Substitutions in an antibody Fv modelled against a bacterial hydroxymethyltransferase

The target is 3-methyl-2-oxobutanoate hydroxymethyltransferase from a Flavobacteriaceae bacterium, possibly a single domain of it: MQFTKRTLIVLMIFSIGSLFGQSKPSDLVKTFFEDFHRQDTLQLANHFVSDAVMKSISQDATGQTKISTLAIERFVQSIGSMPSNRKFEEKILAYEVKEDGLMAKVWTPYEFYIDQKLSHTVVNLFVLSKINEEWKIVFLIDTRYR

The starting binder is an antibody Fv: VH: QVQLQQSGADLVRPGASVKLSCTASGFTVKDFYVHWVKQRPEQGLEWIGRINAGSGDIKYAPKFQDKATLTADTSSNTAYLQLSSLTSEDTAVYYCGRFGNRGSWGQGTTLTVSS VL: DIVMTQSQKLMSTSVGDRVSITCKASQIIFLFLAWYQQKPGQSPKPLIYLVSNRQTGVPDRFTGSGSGTDFTLTINNVQSDDLADYFCLQQQGTPNTFGAGTKLELK

Structure prediction before any mutation:
Amino acid sequence: MQFTKRTLIVLMIFSIGSLFGQSKPSDLVKTFFEDFHRQDTLQLANHFVSDAVMKSISQDATGQTKISTLAIERFVQSIGSMPSNRKFEEKILAYEVKEDGLMAKVWTPYEFYIDQKLSHTVVNLFVLSKINEEWKIVFLIDTRYR
Amino acid sequence: QVQLQQSGADLVRPGASVKLSCTASGFTVKDFYVHWVKQRPEQGLEWIGRINAGSGDIKYAPKFQDKATLTADTSSNTAYLQLSSLTSEDTAVYYCGRFGNRGSWGQGTTLTVSS
Amino acid sequence: DIVMTQSQKLMSTSVGDRVSITCKASQIIFLFLAWYQQKPGQSPKPLIYLVSNRQTGVPDRFTGSGSGTDFTLTINNVQSDDLADYFCLQQQGTPNTFGAGTKLELK
């Protein structure tokens, strides 16, 4: 009786609230890009665990590989500060997912457009953990090619 | 500019229900959460809940779970707070707001519950 | 619920001073701490979001800092227009919760 009542409460919560949520790893990544597009800094930050790590890989003018570590707050602040009058678009080419219970990875090759012209290509690797029935970003790394 | 325009002051009887409105400009209720806050002079600020009309996500503070109902109308870009079974404890100023970057609060709606 | 404690209810200051208003959370907070200003008869005015980010139009003499459970709003070169109530908000947990506020007044 008590376990049945607690089970019904949990199922009802998931039936009502989590039907709109991120039950699949790719759903988190889709919502992440939606929040990125609308520059919703609070929701963008909420996709990360507090000790998440972000890195970016690029090449300098001499062709040498540069690896940068990016603080979540600086990333989110930079998105919130972008002028809203510039038209940019991220076109996600694929969501390649591997899942292992409490962990998942999502590989997203994508193209970045400014004013409908291709600016550069990026590949993201999202490493996610399931925490309290929600997928959260524990590690994010991208590569950027011009 | 981000702005929120709230409905005017209201005087209602105990036991009635009331529906307060909050119309957004400079952003859409489909894209961003609208938050609701109750303020009484000696009780401070109390968060009631939030709604995003696009995602359908709605959260309530437990204290307001059975008192408040949050809805929104994307065609009018308006969020609503309905308060039921009104008592003198519901007499307060009610704010709606967008939080985070480009945050803004409405001007507030004074609700008076009086017999 | 996460309790937000502002230990100073009232602070007296002079124009030109530097003031620090503190806010302590009952649990560790990641980034979800904001500061608001409220003057009598007015709605709250957003000052700072995500610990340290100033809202558009907020003078740079207002700075937010802190981490974990301890957060600070610093007002450098206090102006008479800064006399108001100041309160923090956490959005880490549900419900979101406010501090009780700190009133800043002239000596």
């Amino acid at each position: 009786m008590q376990f049945t009542k607690r089970t019904l409460i949990v199922l009802m919560i998931f039936s009502i609230g989590s039907l709109f949520g991120q039950s699949k790893p790719s759903d988190l990544v889709k919502t992440f890009f939606e929040d990125f597009h609308r520059q919703d800094t609070l929701q963008l930050a909420n996709h990360f665990v507090s000790d998440a790590v972000m890195k970016s890989i690029s090449q300098d003018a001499t062709g040498q590989t540069k690896i940068s570590t990016l603080a979540i707050e600086r990333f989110v602040q930079s998105i919130g500060s972008m002028p809203s009058n510039r038209k940019f678009e991220e076109k996600i080419l694929a969501y390649e997912v591997k899942e292992d219970g409490l962990m998942a990875k999502v590989w997203t090759p994508y193209e970045f457009y400014i004013d409908q012209k291709l600016s550069h290509t990026v590949v993201n690797l999202f490493v996610l953990s399931k925490i309290n029935e929600e997928w959260k970003i524990v590690f994010l790394i991208d590569t950027r090619y011009r | 500019q981000v702005q929120l325009q709230q409905s005017g002051a209201d005087l209602v009887r105990p036991g009635a229900s009331v529906k307060l409105s909050c119309t957004a400009s400079g952003f859409t209720v489909k894209d961003f959460y609208v938050h609701w806050v109750k303020q009484r002079p000696e009780q401070g600020l109390e968060w009631i809940g939030r709604i995003n009309a696009g995602s359908g996500d709605i959260k309530y503070a437990p204290k307001f779970q059975d008192k408040a109902t949050l809805t929104a109308d994307t065609s009018s870009n308006t969020a609503y707070l309905q308060l039921s079974s009104l008592t003198s404890e519901d007499t307060a100023v009610y704010y709606c707001g967008r939080f985070g970057n480009r945050g803004s609060w409405g001007q507030g709606t004074t609700l008076t519950v009086s017999s | 619920d996460i309790v937000m404690t502002q230990s100073q209810k009232l602070m007296s200051t002079s124009v030109g001073d530097r003031v620090s208003i503190t806010c302590k959370a009952s649990q560790i907070i990641f980034l979800f701490l904001a500061w608001y200003q409220q003057k009598p008869g007015q709605s709250p005015k957003p000052l700072i979001y995500l610990v340290s980010n100033r809202q558009t139009g907020v003078p740079d003499r207002f700075t937010g800092s802190g981490s974990g459970t301890d957060f600070t709003l610093t007002i450098n070169n206090v102006q008479s227009d800064d006399l108001a109530d100041y309160f923090c908000l956490q959005q880490q947990g549900t419900p979101n919760t406010f501090g009780a506020g700190t009133k800043l007044e002239l000596k």

Heavy-chain residues carry the prefix H: and light-chain residues L:, while target residues have none. Numbering runs sequentially along each chain. All structures and binding effects here come from computation, and none has been measured.

The site is largely helical, with one stretch running from D35 to N46 and another from I72 to Q77. Loops contribute Q39, D40, V49, S50 and S84. In the starting model, the heavy chain meets the first stretch through H:D31, which forms a salt bridge with R38, and through H:F32, H:Y33 and H:N101. The light chain reaches both stretches, with mostly hydrophobic side chains in CDR-L1 and CDR-L2. We compare each variant with the parent sequence, meaning the best design up to that point.

1. We begin with L:F32A/L:Q92K, and predicted binding is greatly reduced. In the parent, the ring of L:F32 in CDR-L1 lies against target A45 and N46, whereas L:Q92 in CDR-L3 has no stable partner. The variant yields no reliable pose, so we cannot assign new contacts. Trimming a ring to a methyl group plausibly costs packing, although this pair does not separate the two substitutions.

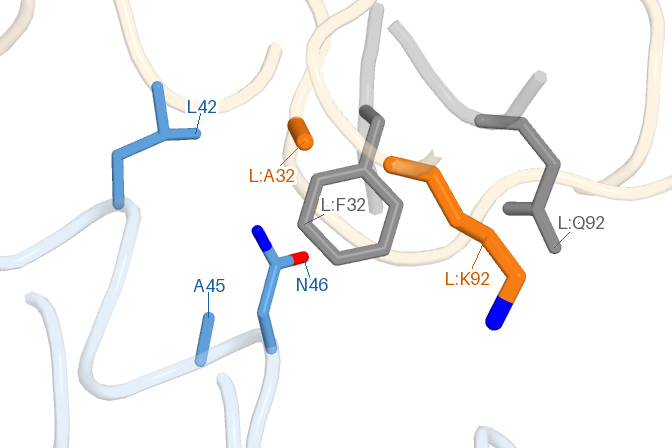
L:F32A/L:Q92K near target L42, A45 and N46, with old side chains in gray, new ones in orange and target residues in blue. Each close-up shows one of several predicted models, with close polar atoms joined by dashes; the text goes by what most predictions agree on, which may be fewer bonds.

2. H:Y33R/L:Y49L scores far below the parent. H:Y33 in CDR-H1 rests on target Q43, and the framework residue L:Y49 rests on T41. Arginine brings a flexible, charged chain and leucine a shorter, branched one, and the model no longer settles on an arrangement. Losing either flat aromatic face could be responsible.

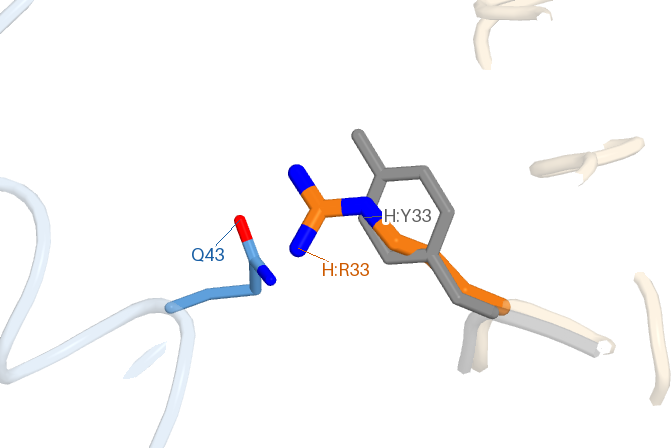
H:Y33R beside target Q43, with the variant laid onto the parent's pose.

3. With L:N53T alone, computed binding goes down sharply. This CDR-L2 asparagine hydrogen-bonds to target Q77 and packs against it. Threonine is also polar, but it is shorter and branches close to the backbone. The variant's placement is uncertain, so we can only infer that its hydroxyl fails to reproduce the reach and geometry of the amide.

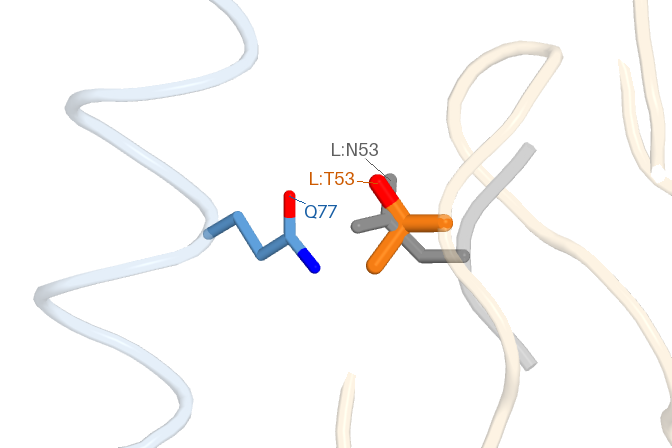
L:N53T beside target Q77.

4. H:T28S leaves predicted binding essentially unchanged. Neither threonine nor serine at this CDR-H1 position touches the target consistently, which fits the small consequence of removing a methyl group. Elsewhere, the backbone of H:N101 loses its hydrogen bond to target T41, apparently at little cost. We keep the parent.

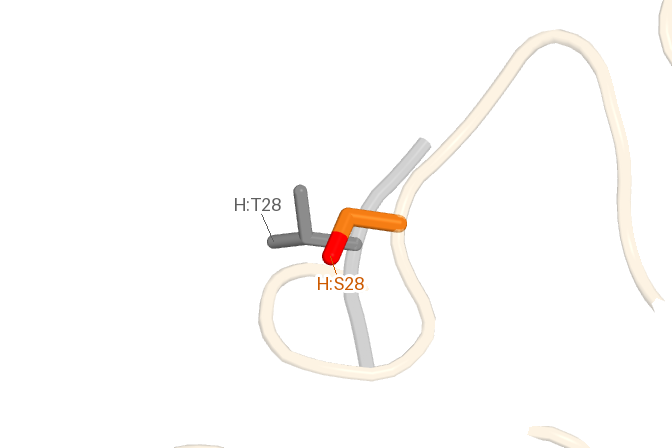
H:T28S, with no target residue close enough to be drawn.

5. For H:F32N/L:F30Q, the predicted effect is strongly negative. H:F32 in CDR-H1 packs against target R38 and D40, while L:F30 in CDR-L1 covers V49, S50 and I72. Both rings become polar amides, and no dependable pose remains. An amide is probably a poor partner for valine and isoleucine, but we cannot divide the loss between the chains.

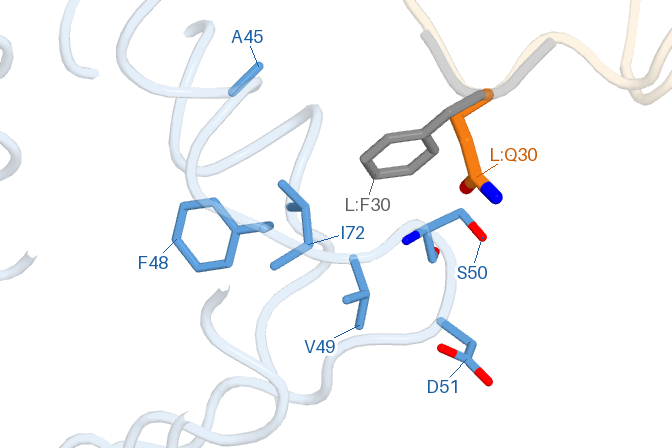
L:F30Q near target V49, S50 and I72, with the variant superposed on the parent's pose.

6. Next comes H:N52L, which scores well below the parent. The CDR-H2 asparagine has no steady contact with the target, and the leucine variant cannot be placed with confidence. The contacts therefore do not explain this large drop. Leucine might disturb the loop or sit badly in polar surroundings, but that is conjecture.

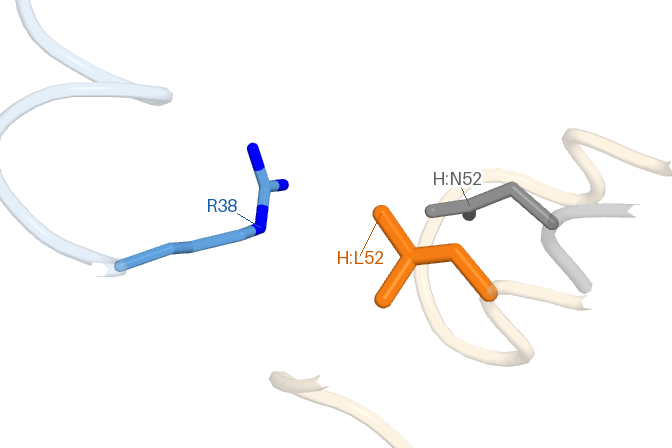
H:N52L near target R38.

7. H:N101K/L:F30G sends computed binding steeply down. H:N101 in CDR-H3 hydrogen-bonds to the backbone of target Q39 and T41, and makes further polar and packing contacts with T41. Lysine replaces that compact amide with a long, charged chain, while glycine removes the ring that met V49, S50 and I72. The resulting complex is poorly defined, and either change could account for it.

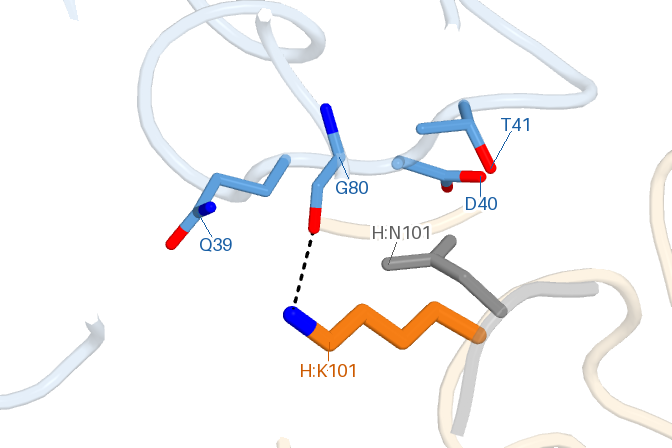
H:N101K near target Q39, D40, T41 and G80.

8. On its own, H:N101K also greatly reduces predicted binding. The pose is again unreliable, even with L:F30 intact, so this substitution is sufficient for a large loss. Asparagine can both donate and accept hydrogen bonds at short range, whereas the lysine side chain only donates, and from farther out. It probably cannot fit the backbone groups of target Q39 and T41.

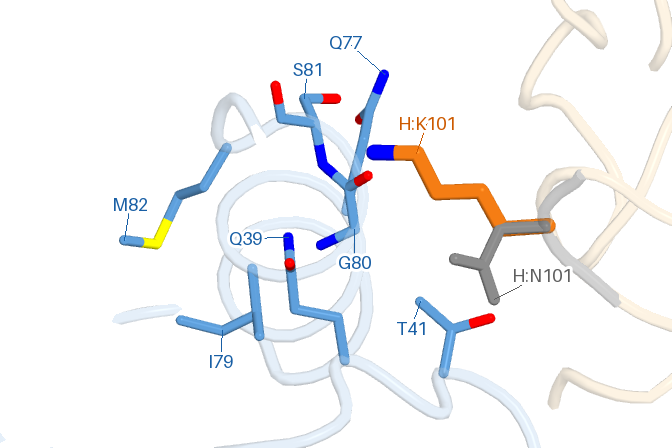
H:N101K near target Q39, T41 and G80, with the variant overlaid on the parent's pose.

9. The predicted effect of L:F30N/L:L31H is large and negative. Together these CDR-L1 neighbors cover a patch of the target, L:F30 meeting V49, S50 and I72, and L:L31 meeting I72 and E73. With asparagine and histidine in their place, the model finds no convincing arrangement. A likely reason is that the pair offers less nonpolar surface to I72 and its surroundings.

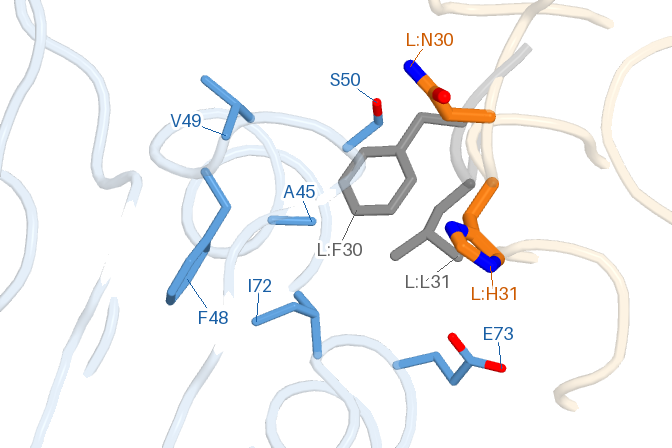
L:F30N/L:L31H near target V49, S50, I72 and E73, with the variant laid onto the parent's pose.

10. Under H:F32Y/H:Y33L, computed binding falls a long way. The first substitution adds a hydroxyl to the ring that packs against target R38 and D40, and the second removes the ring lying on Q43. We have no trustworthy pose to show which matters. The hydroxyl may crowd its neighbors, or leucine may cover Q43 poorly.

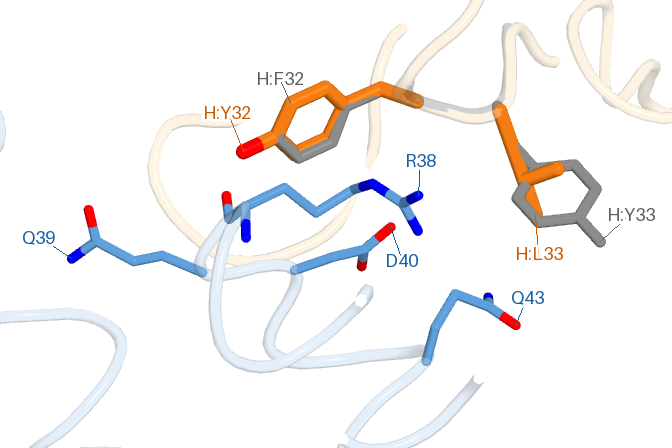
H:F32Y/H:Y33L near target R38, D40 and Q43, with the variant superposed on the parent's pose.

11. At the same positions, H:F32P/H:Y33I scores far below the parent. Both rings that faced target R38, D40 and Q43 are gone, proline constrains the loop backbone, and the binder's position becomes uncertain. The new residues are still nonpolar, which suggests that hydrophobicity alone is not enough here.

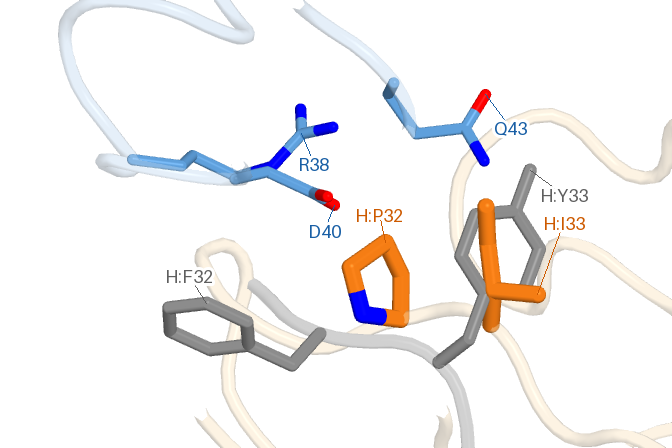
H:F32P/H:Y33I near target R38, D40 and Q43.

12. With H:R102K/L:Q92K, predicted binding is improved. In CDR-H3, lysine keeps the positive charge of arginine and, like it, only grazes target S84. L:K92 has no lasting target contact, just as the glutamine had none. The gain may be indirect, since neighboring L:Q91 now packs against L42, but we cannot credit either substitution separately. Because L:Q92K is tolerated here, L:F32A becomes the likelier cause of the loss in variant 1. Both lysines are carried forward in the new parent sequence.

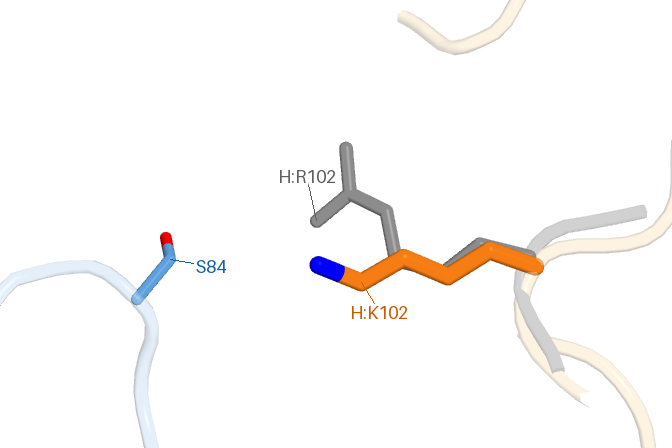
H:R102K near target S84.

13. Against this parent, H:F32A/L:F32H reduces predicted binding severely. Alanine removes the heavy-chain ring from target R38 and D40. Histidine puts a smaller, more polar ring in place of L:F32, which now touches L42 as well as A45 and N46. No clear pose emerges, and lost packing on either side is a reasonable explanation.

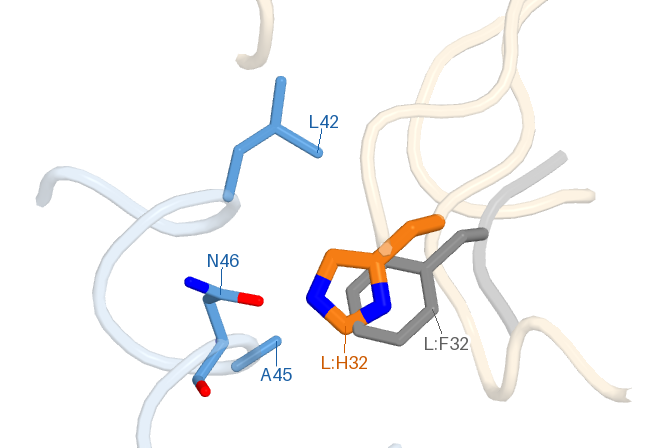
L:F32H near target L42, A45 and N46.

14. For L:F30L/L:L31Q, computed binding goes down by a wide margin. In the current parent, L:F30 lies against target S50 and L:L31 against E73. Leucine keeps position 30 nonpolar but smaller, and glutamine makes position 31 polar. Glutamine could in principle hydrogen-bond to E73, but the model gives no secure placement to support that. The shape and nonpolar surface of the original pair seem to fit better.

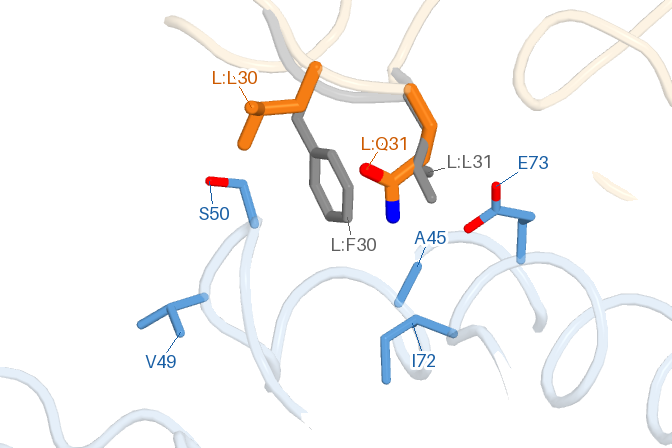
L:F30L/L:L31Q near target S50, I72 and E73, with the variant overlaid on the parent's pose.

15. H:N52K scores above the parent. Where asparagine had no consistent partner, lysine brings a positive charge close to target R38, which would ordinarily be unfavorable. Hydrogen bonds from the backbone of H:D31 to R38 and from the backbone of H:N101 to T41 also disappear. These contacts do not explain the gain. Taken with H:N52L, it may mean that this position prefers a polar side chain. We keep the substitution.

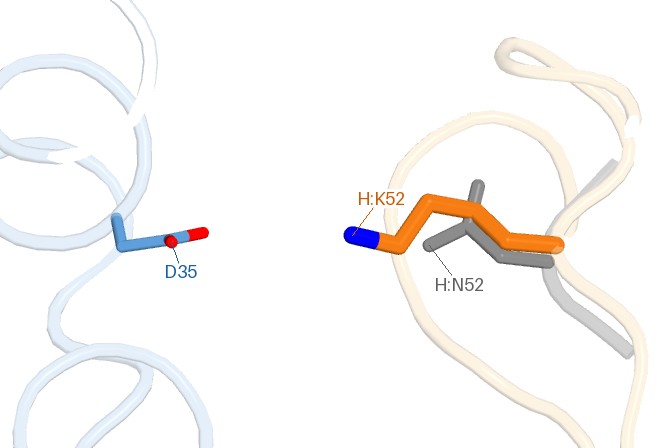
H:N52K near target D35.

The best design overall carries H:N52K/H:R102K/L:Q92K. Its predicted binding is much improved over the start, and its modelled interface is moderately confident.

Its sequence is: VH: QVQLQQSGADLVRPGASVKLSCTASGFTVKDFYVHWVKQRPEQGLEWIGRIKAGSGDIKYAPKFQDKATLTADTSSNTAYLQLSSLTSEDTAVYYCGRFGNKGSWGQGTTLTVSS VL: DIVMTQSQKLMSTSVGDRVSITCKASQIIFLFLAWYQQKPGQSPKPLIYLVSNRQTGVPDRFTGSGSGTDFTLTINNVQSDDLADYFCLQQKGTPNTFGAGTKLELK

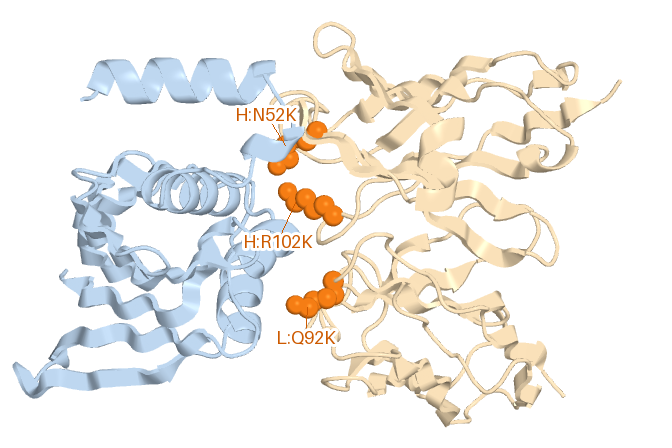
The final complex, with the target in pale blue, the binder in pale orange and the side chains that differ from the start as orange spheres.

So what does this target want from a binder? The predictions favor short amides at H:N101, facing Q39 and T41, and at L:N53, facing Q77. Lysine at the first or threonine at the second is enough for a large predicted loss. Around them, the predictions favor aromatic packing: H:F32 on R38 and D40, H:Y33 on Q43, L:F30 on S50 and I72, and L:F32 on L42, A45 and N46, with the nonpolar L:L31 against E73. These positions were changed only in pairs, so their individual importance remains an inference. The acidic H:D31, paired with R38, and L:L50, on T41 and L42, persist in the final model but were never varied.

The computed gains come from the margins of the interface, with lysines at H:52 and, together, at H:102 and L:92. The predictions argue against leucine at H:52, against exchanging the two hydrogen-bonding asparagines, and against trading the contacting rings for smaller or more polar side chains.